A nanobody against FlbT, trial by trial

The target was FlbT, the flagellum biosynthesis repressor protein from Alphaproteobacteria; the sequence used may be one domain of it. The binder was a nanobody of 124 residues. Both chains are numbered straight through from their first residue, so the nanobody numbers follow no antibody scheme.

Target sequence: MALKLSLKPGEKFVVNGAVIANGDRRSSLVIQNKVSILREKDIMRQEDVNTPARRIYFPIMLCYLDPDSRAKYIEEFMTRMTEFMSVVEDPEAKARCIEISADVMNSNYYRALMTCKKLFDYEKKRLEYVP

Starting design: QVQLVESGGGLVQPGGSLRLSCAASGFTDSFFVAGWFRQDPGKEREFVAALNVINNKAAYADSVKGRFTISRDNAKNTLYLQMNNPKPEDTAVYYCARSDWFFISGDPSEYDYWGQGTQVTVSS

Computed backbone of the complex, before any changes:
Amino acid sequence: MALKLSLKPGEKFVVNGAVIANGDRRSSLVIQNKVSILREKDIMRQEDVNTPARRIYFPIMLCYLDPDSRAKYIEEFMTRMTEFMSVVEDPEAKARCIEISADVMNSNYYRALMTCKKLFDYEKKRLEYVP
Amino acid sequence: QVQLVESGGGLVQPGGSLRLSCAASGFTDSFFVAGWFRQDPGKEREFVAALNVINNKAAYADSVKGRFTISRDNAKNTLYLQMNNPKPEDTAVYYCARSDWFFISGDPSEYDYWGQGTQVTVSS
């Protein structure tokens, strides 16, 4: 299935290790194959790494952006996931954690990121429980 | 408010050395790339060096490679530019800058925060 991207002037994205920046005009691209795209808005800033789920998201994002340092990021991911799972009570949130962990171990980083976004919703509902 | 303040500029003789510092205040770490640019009067800012603060990878302009070294003190939130064997062509106002984008760019428009600049003059 084709994916259509509408890009603002100067908007950037990452696809399969390539960093692409749009020029100075709005443009539209059609990607004719299924690909995983990390857009500018999906790149989490350090100031936003302020919840347990975001501390899981950030090292996964870095695995995608910077494969050369992947081992370091996976180590951080394991630490943050272990911390999160030690306090999670909700069975559905635990299932998401297992799903994320499996995806990371299989180098499916984009899919892991999308699943990790569902943990952000869990945290919004249960902020007092999340350290 | 985030502020970047350069220091360490001044007069240096060719073949000497000088170290520039950039102190950050405003207590934010919301950036990936910190770098140095320089500017002659009437010209655009020119890329000198940059560092990704997450993976510690550095990039240098060809004109300074092997002579200048960029580094950072995480504890002090301070960026450095060690200028060894400076040449008269290195005379410029030096600016530190920070970017929210993960990848290093030599394009000044990709940097979100700028200092006021410090003058470096290499005598000839």

No experiment stands behind what follows: the structures and the outcomes alike were computed, not measured.

The starting design was modelled with all three of its binding loops on the target. In the first loop, the binder's S30 lay against target E47, and F32 against I43 and F58. In the second, I54 touched target Q46, L62 and Y73, N55 hydrogen-bonded to D66, and K57 formed salt bridges with D66 and D68. The third loop did the most. There D100 paired with target R45, W101 covered K12, V19, E40 and I43, F102 met L62, L65 and D66, F103 sat on V14, V19 and L65, and E110 formed a salt bridge with K12. Each trial below altered the running best, which at the outset was this design.

1. The first trial made the mutation F102→P, in the third loop. Predicted affinity was far lower, and the starting design remained the running best. F102 had rested on target L62, L65 and D66. With proline there, the prediction gave no trustworthy placement, so no new contacts can be described. Proline has a smaller nonpolar surface than phenylalanine, which may have left this patch poorly covered in the starting arrangement.

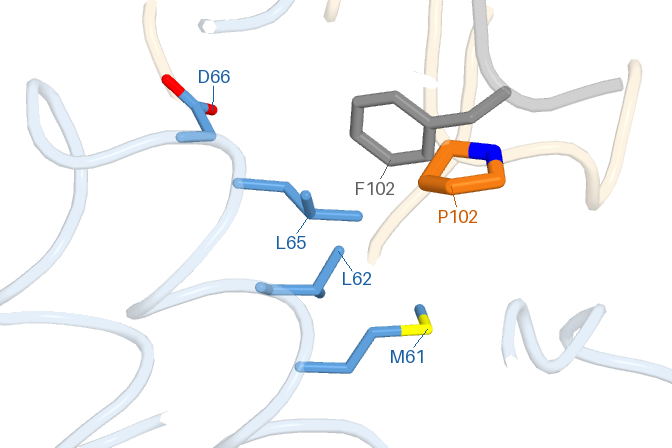
F102→P in close-up, with the old side chain gray, the new one orange and target residues M61, L62, L65 and D66 blue. Each close-up shows one of several predicted models, with close polar atoms joined by dashes; the description keeps to bonds found in a majority of the models.

2. Next came I54→F, in the second loop. It fell far behind in the prediction, so the running best was unchanged. I54 had nestled against target Q46, L62 and Y73, and the phenylalanine version could not be placed with confidence. Phenylalanine is also hydrophobic but bulkier, so a likely reason is that the space beside these residues was too tight for the ring.

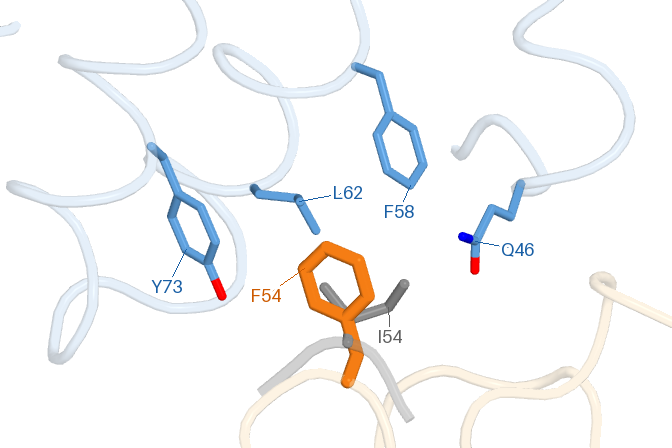
I54→F in close-up, with target residues Q46, F58, L62 and Y73.

3. The third trial was W101→D, in the third loop. The mutation was predicted to be highly damaging and was not kept. W101 had spread over target K12, V19, E40 and I43, and the aspartate variant yielded no dependable interface. A small, charged side chain probably cannot replace a broad aromatic one beside V19 and I43.

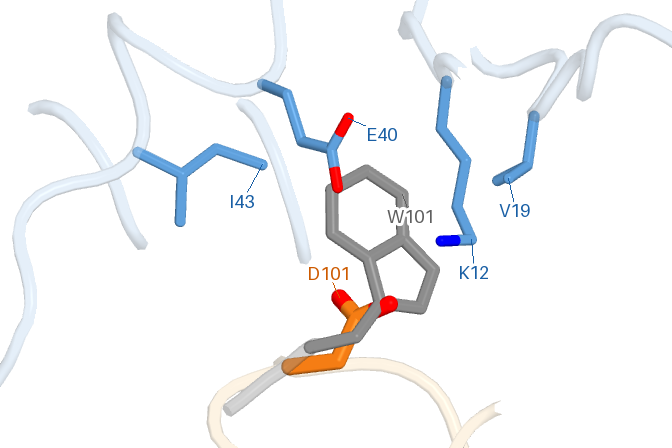
W101→D in close-up, the variant laid onto the earlier design's pose, with target residues K12, V19, E40 and I43.

4. Then F31→L was tried, in the first loop. It was predicted to be tolerated, with affinity about the same, and the running best stayed as it was. F31 only grazed target Q46, and the leucine did likewise. Its neighbor F32 lost its contact with target I43, at no visible cost. A side chain with so little contact probably had little to lose.

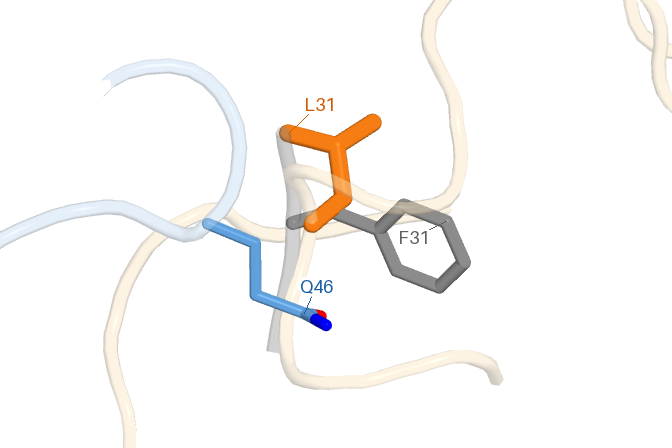
F31→L in close-up, with target residue Q46.

5. This trial paired two mutations, S30→A in the first loop and N55→F in the second. Together they came out far behind in the prediction, and neither was carried forward. S30 had touched target E47, while N55 had held a hydrogen bond to D66. No reliable pose emerged for the pair. Phenylalanine's side chain cannot hydrogen-bond as asparagine's can, which may have hurt, but the trial cannot divide the loss between the two.

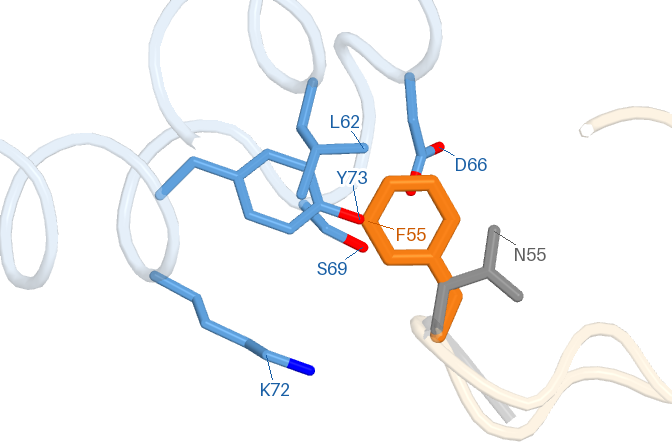
N55→F in close-up, the variant laid onto the earlier design's pose, with target residues L62, D66, S69, K72 and Y73.

6. Position 102 returned with F102→L. Predicted affinity was again far lower than that of the running best, which still had phenylalanine here against target L62, L65 and D66. The leucine variant had no settled position on the target. Leucine is hydrophobic too, so greasiness alone did not seem to be enough in this pose; the flat breadth of the aromatic ring may have counted.

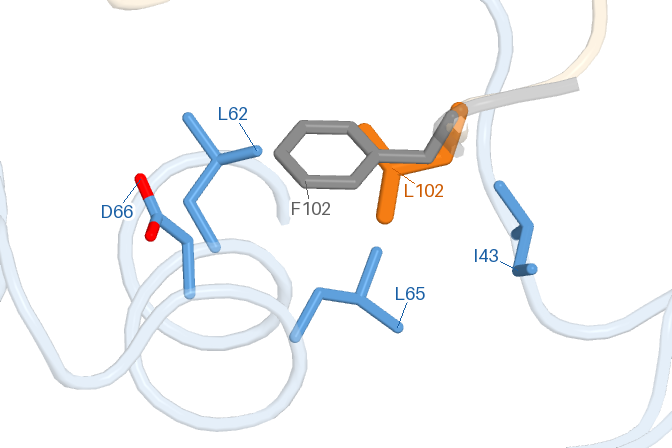
F102→L in close-up, the variant laid onto the earlier design's pose, with target residues I43, L62, L65 and D66.

7. Two mutations came together here: F31→I in the first loop and F103→W in the third. The pair was predicted to be severely damaging, and the running best stood. F31 had merely brushed target Q46, whereas F103 was in contact with V14, V19 and L65. The predicted complex was too uncertain to read. Tryptophan is larger than phenylalanine and may have been too big for that site, though the test did not separate the two changes.

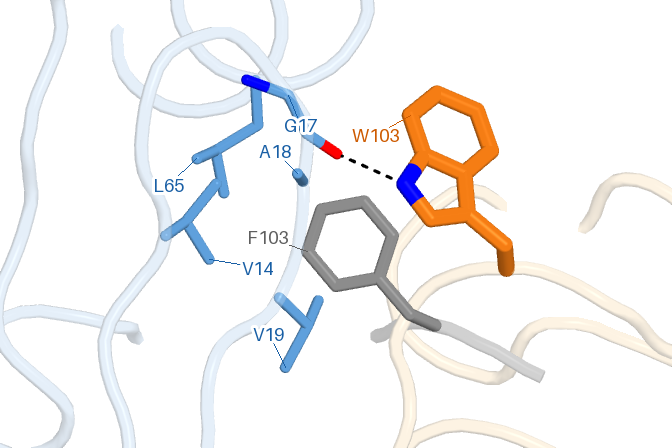
F103→W in close-up, with target residues V14, G17, A18, V19 and L65.

8. The mutation F102→Q put a polar side chain at position 102. It ended far behind the running best in the prediction and was dropped. The contacts at stake were again those of F102 with target L62, L65 and D66, and nothing dependable replaced them. Glutamine's polar amide is presumably a poor partner for the two leucines.

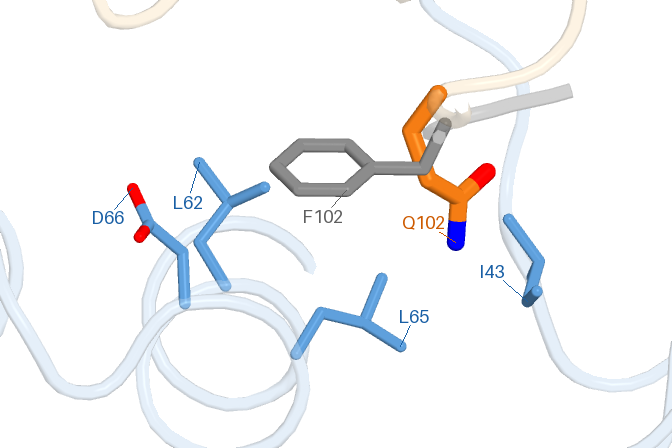
F102→Q in close-up, the variant laid onto the earlier design's pose, with target residues I43, L62, L65 and D66.

9. Another pair followed, T28→Y in the first loop and E110→D in the third. Predicted affinity was far lower, so the running best did not change. T28 had no lasting contact with the target, while E110 formed a salt bridge with target K12. The variant's pose could not be trusted. Aspartate keeps the negative charge but is shorter, so it may not have reached K12; the new tyrosine could equally have been at fault.

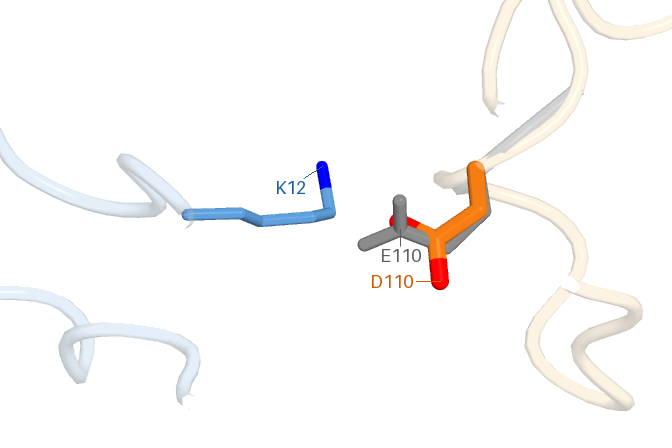
E110→D in close-up, the variant laid onto the earlier design's pose, with target residue K12.

10. Now N55→R was tested by itself. It was predicted to be strongly damaging, and the asparagine stayed. N55 had hydrogen-bonded to target D66 and lain against it. Arginine's positive charge might look like a good match for that aspartate, yet no confident complex resulted. Arginine is much larger than asparagine, so crowding is a plausible reason.

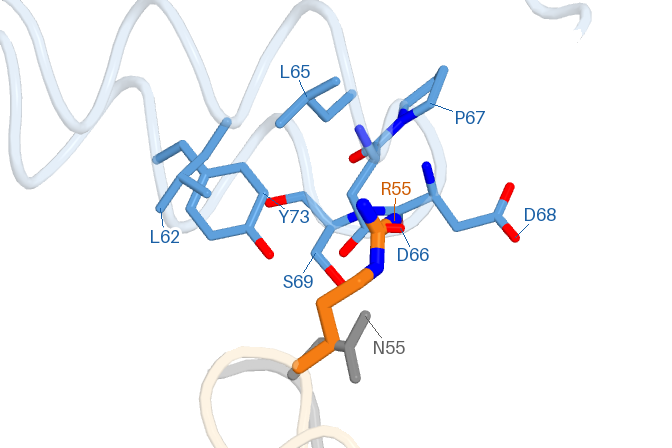
N55→R in close-up, the variant laid onto the earlier design's pose, with target residues L62, L65, D66, P67, D68, S69 and Y73.

11. The next mutation was D100→T, in the third loop. The variant came out far behind in the prediction, leaving the running best in place. D100 had formed a salt bridge with target R45. Threonine carries no charge and could not keep it, but with no reliable pose to inspect, the contacts do not show whether that accounts for so large a drop.

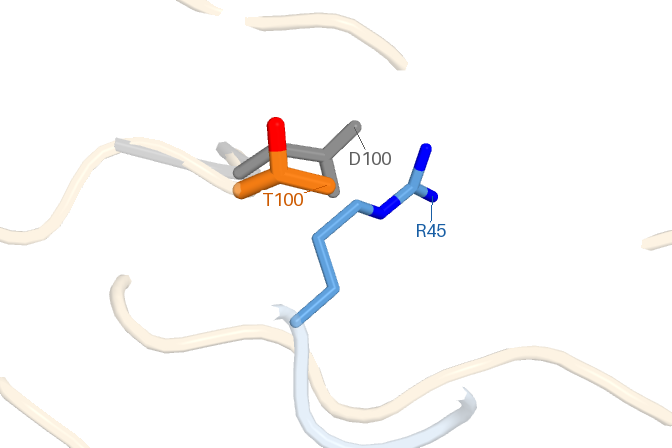
D100→T in close-up, the variant laid onto the earlier design's pose, with target residue R45.

12. Position 103 was then changed alone, with F103→L. Predicted affinity dropped far below that of the running best, and phenylalanine was retained. It had been lodged against target V14, V19 and L65, and the leucine variant found no convincing placement. Leucine is hydrophobic but smaller and not aromatic, so it probably filled this site less well.

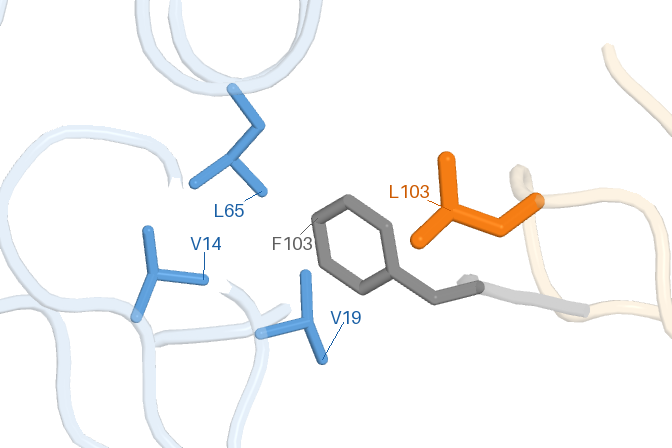
F103→L in close-up, with target residues V14, V19 and L65.

13. D100→S was the next trial. It came out ahead in the prediction and became the new running best. The salt bridge from D100 to target R45 was gone, but E110 now formed one with R45, and W101 touched R45 as well. S100 gained a backbone-to-backbone hydrogen bond with target Q46 and a hydrogen bond to E47. F32 exchanged I43 for Q46, and I54 let go of L62 and Y73. Serine is smaller than aspartate or threonine, which may have let the loop come closer.

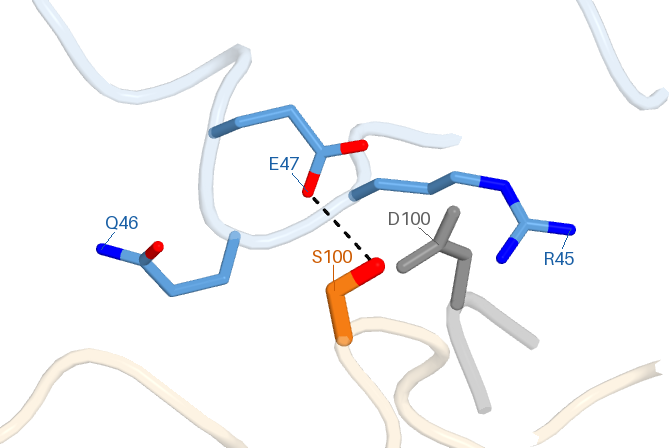
D100→S in close-up, with target residues R45, Q46 and E47.

14. Working from the serine design, this trial combined F32→P in the first loop with I54→L in the second. The pair was predicted to be advantageous, and both were carried forward. F32 had lain on target R45, Q46 and F58; P32 kept only Q46. L54 gained contact with F58, while the backbone at 54 kept its hydrogen bond to K72. Nearby, S30 formed a backbone-to-backbone hydrogen bond with target E47, which F31 now touched too. The gain may come from this closer first loop, but it belongs to the pair.

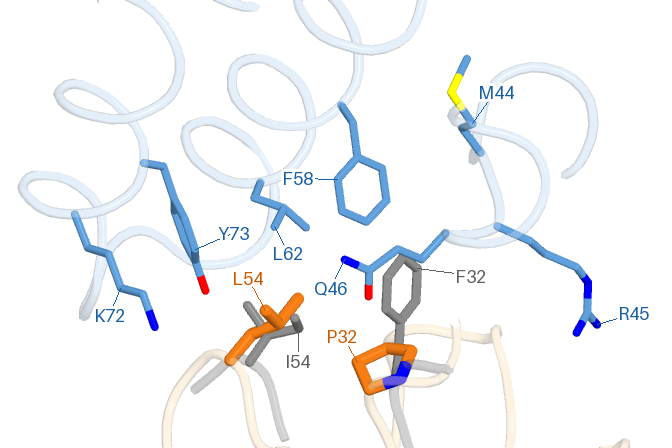
F32→P and I54→L in close-up, with target residues M44, R45, Q46, F58, L62, K72 and Y73.

15. The new proline was then replaced, P32→G. Predicted affinity was far lower, so P32 stayed. P32 had rested on target Q46; G32 held no steady contact, and the whole pose shifted. The backbone hydrogen bonds from D29 to target Q46 and from S30 to E47 disappeared. New contacts from F31 to F58, W101 to E40 and F102 to L65 did not make up for them. Glycine is more flexible than proline, which may have loosened the loop.

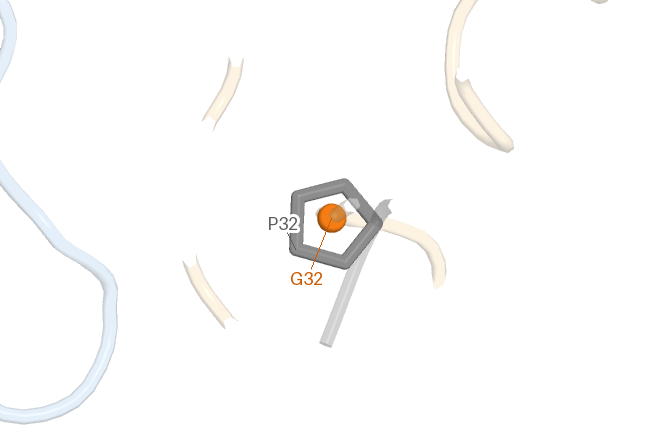
P32→G in close-up, the old binder laid onto the new pose, with no target residue close enough to be drawn.

16. The mutations K57→Y, in the second loop, and D112→K, in the third, were made together. They were predicted to be very damaging, and the running best held. K57 had formed salt bridges with target D66 and D68, which uncharged tyrosine cannot do. D112 sat near target E47, like charge facing like, so lysine might have seemed a remedy there. No trustworthy pose appeared. Losing the K57 salt bridges is a likely contributor, but the two effects were not separated.

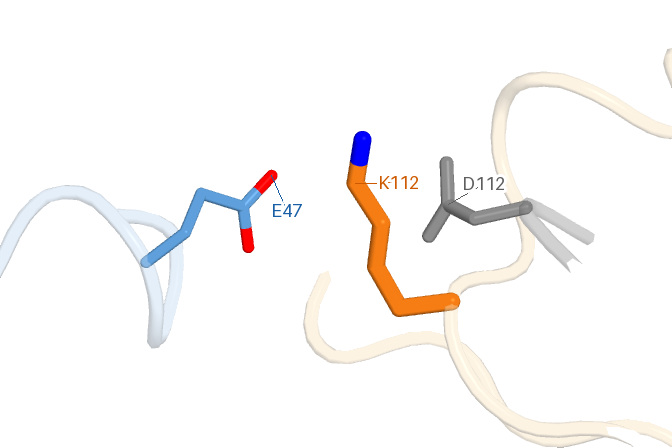
D112→K in close-up, with target residue E47.

17. F102→P was made again, this time in the design carrying S100, P32 and L54. It came out ahead in the prediction and became the running best. F102 had by now been touching target L62 and D66; P102 instead lay against I43 and F58. S100 gave up its hydrogen bond to E47 for one to R45, and D29 lost its backbone hydrogen bond to Q46. The compact, nonpolar proline probably suited I43 and F58. The same mutation had failed on the starting design, so its value seems to depend on its surroundings.

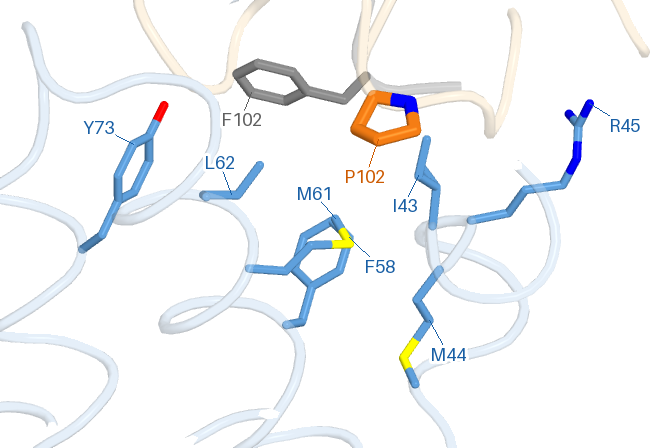
F102→P in close-up, with target residues I43, M44, R45, F58, M61, L62 and Y73.

The best design overall was therefore the one from trial 17, which differs from the start by F32→P, I54→L, D100→S and F102→P. Its predicted affinity was far higher than that of the starting design.

Final design: QVQLVESGGGLVQPGGSLRLSCAASGFTDSFPVAGWFRQDPGKEREFVAALNVLNNKAAYADSVKGRFTISRDNAKNTLYLQMNNPKPEDTAVYYCARSSWPFISGDPSEYDYWGQGTQVTVSS

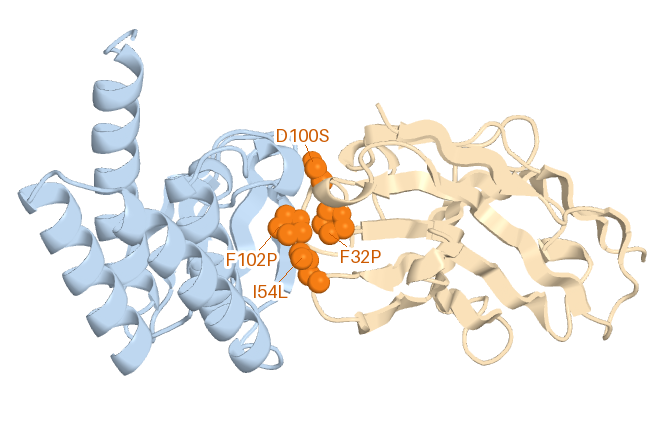
The whole final complex, target pale blue and binder pale orange, with the side chains that differ from the start as orange spheres.

What, then, does this target want from a binder? The predictions favor a third loop that carries much of the interface. At 103 they favor phenylalanine against target V14, V19 and L65: leucine failed alone, and tryptophan failed alongside another change. At 101 a broad aromatic serves well near I43 and R45, and aspartate should be avoided. At 100 small serine did better than aspartate or threonine. At 102 the answer depended on context: phenylalanine beat proline, leucine and glutamine at the start, but proline won once the other loops had changed.

Charge matters at the edges. Glutamate at 110 faces target K12 and R45, and lysine at 57 faces D66 and D68. Both look worth keeping, though each was tested only within a pair. Asparagine at 55 suits D66, and larger residues there are best avoided. D112 still sits close to E47, an unfavorable match that no trial resolved.

In the first two loops, proline at 32 was clearly preferred to glycine. Its advantage over phenylalanine, like that of leucine over isoleucine at 54, was seen only with both changes together. Phenylalanine at 54 failed in the starting design, while position 31 accepted leucine there. The broadest lesson is that a mutation's predicted worth belongs to the design around it, so a rejected one may merit another look after the pose has changed.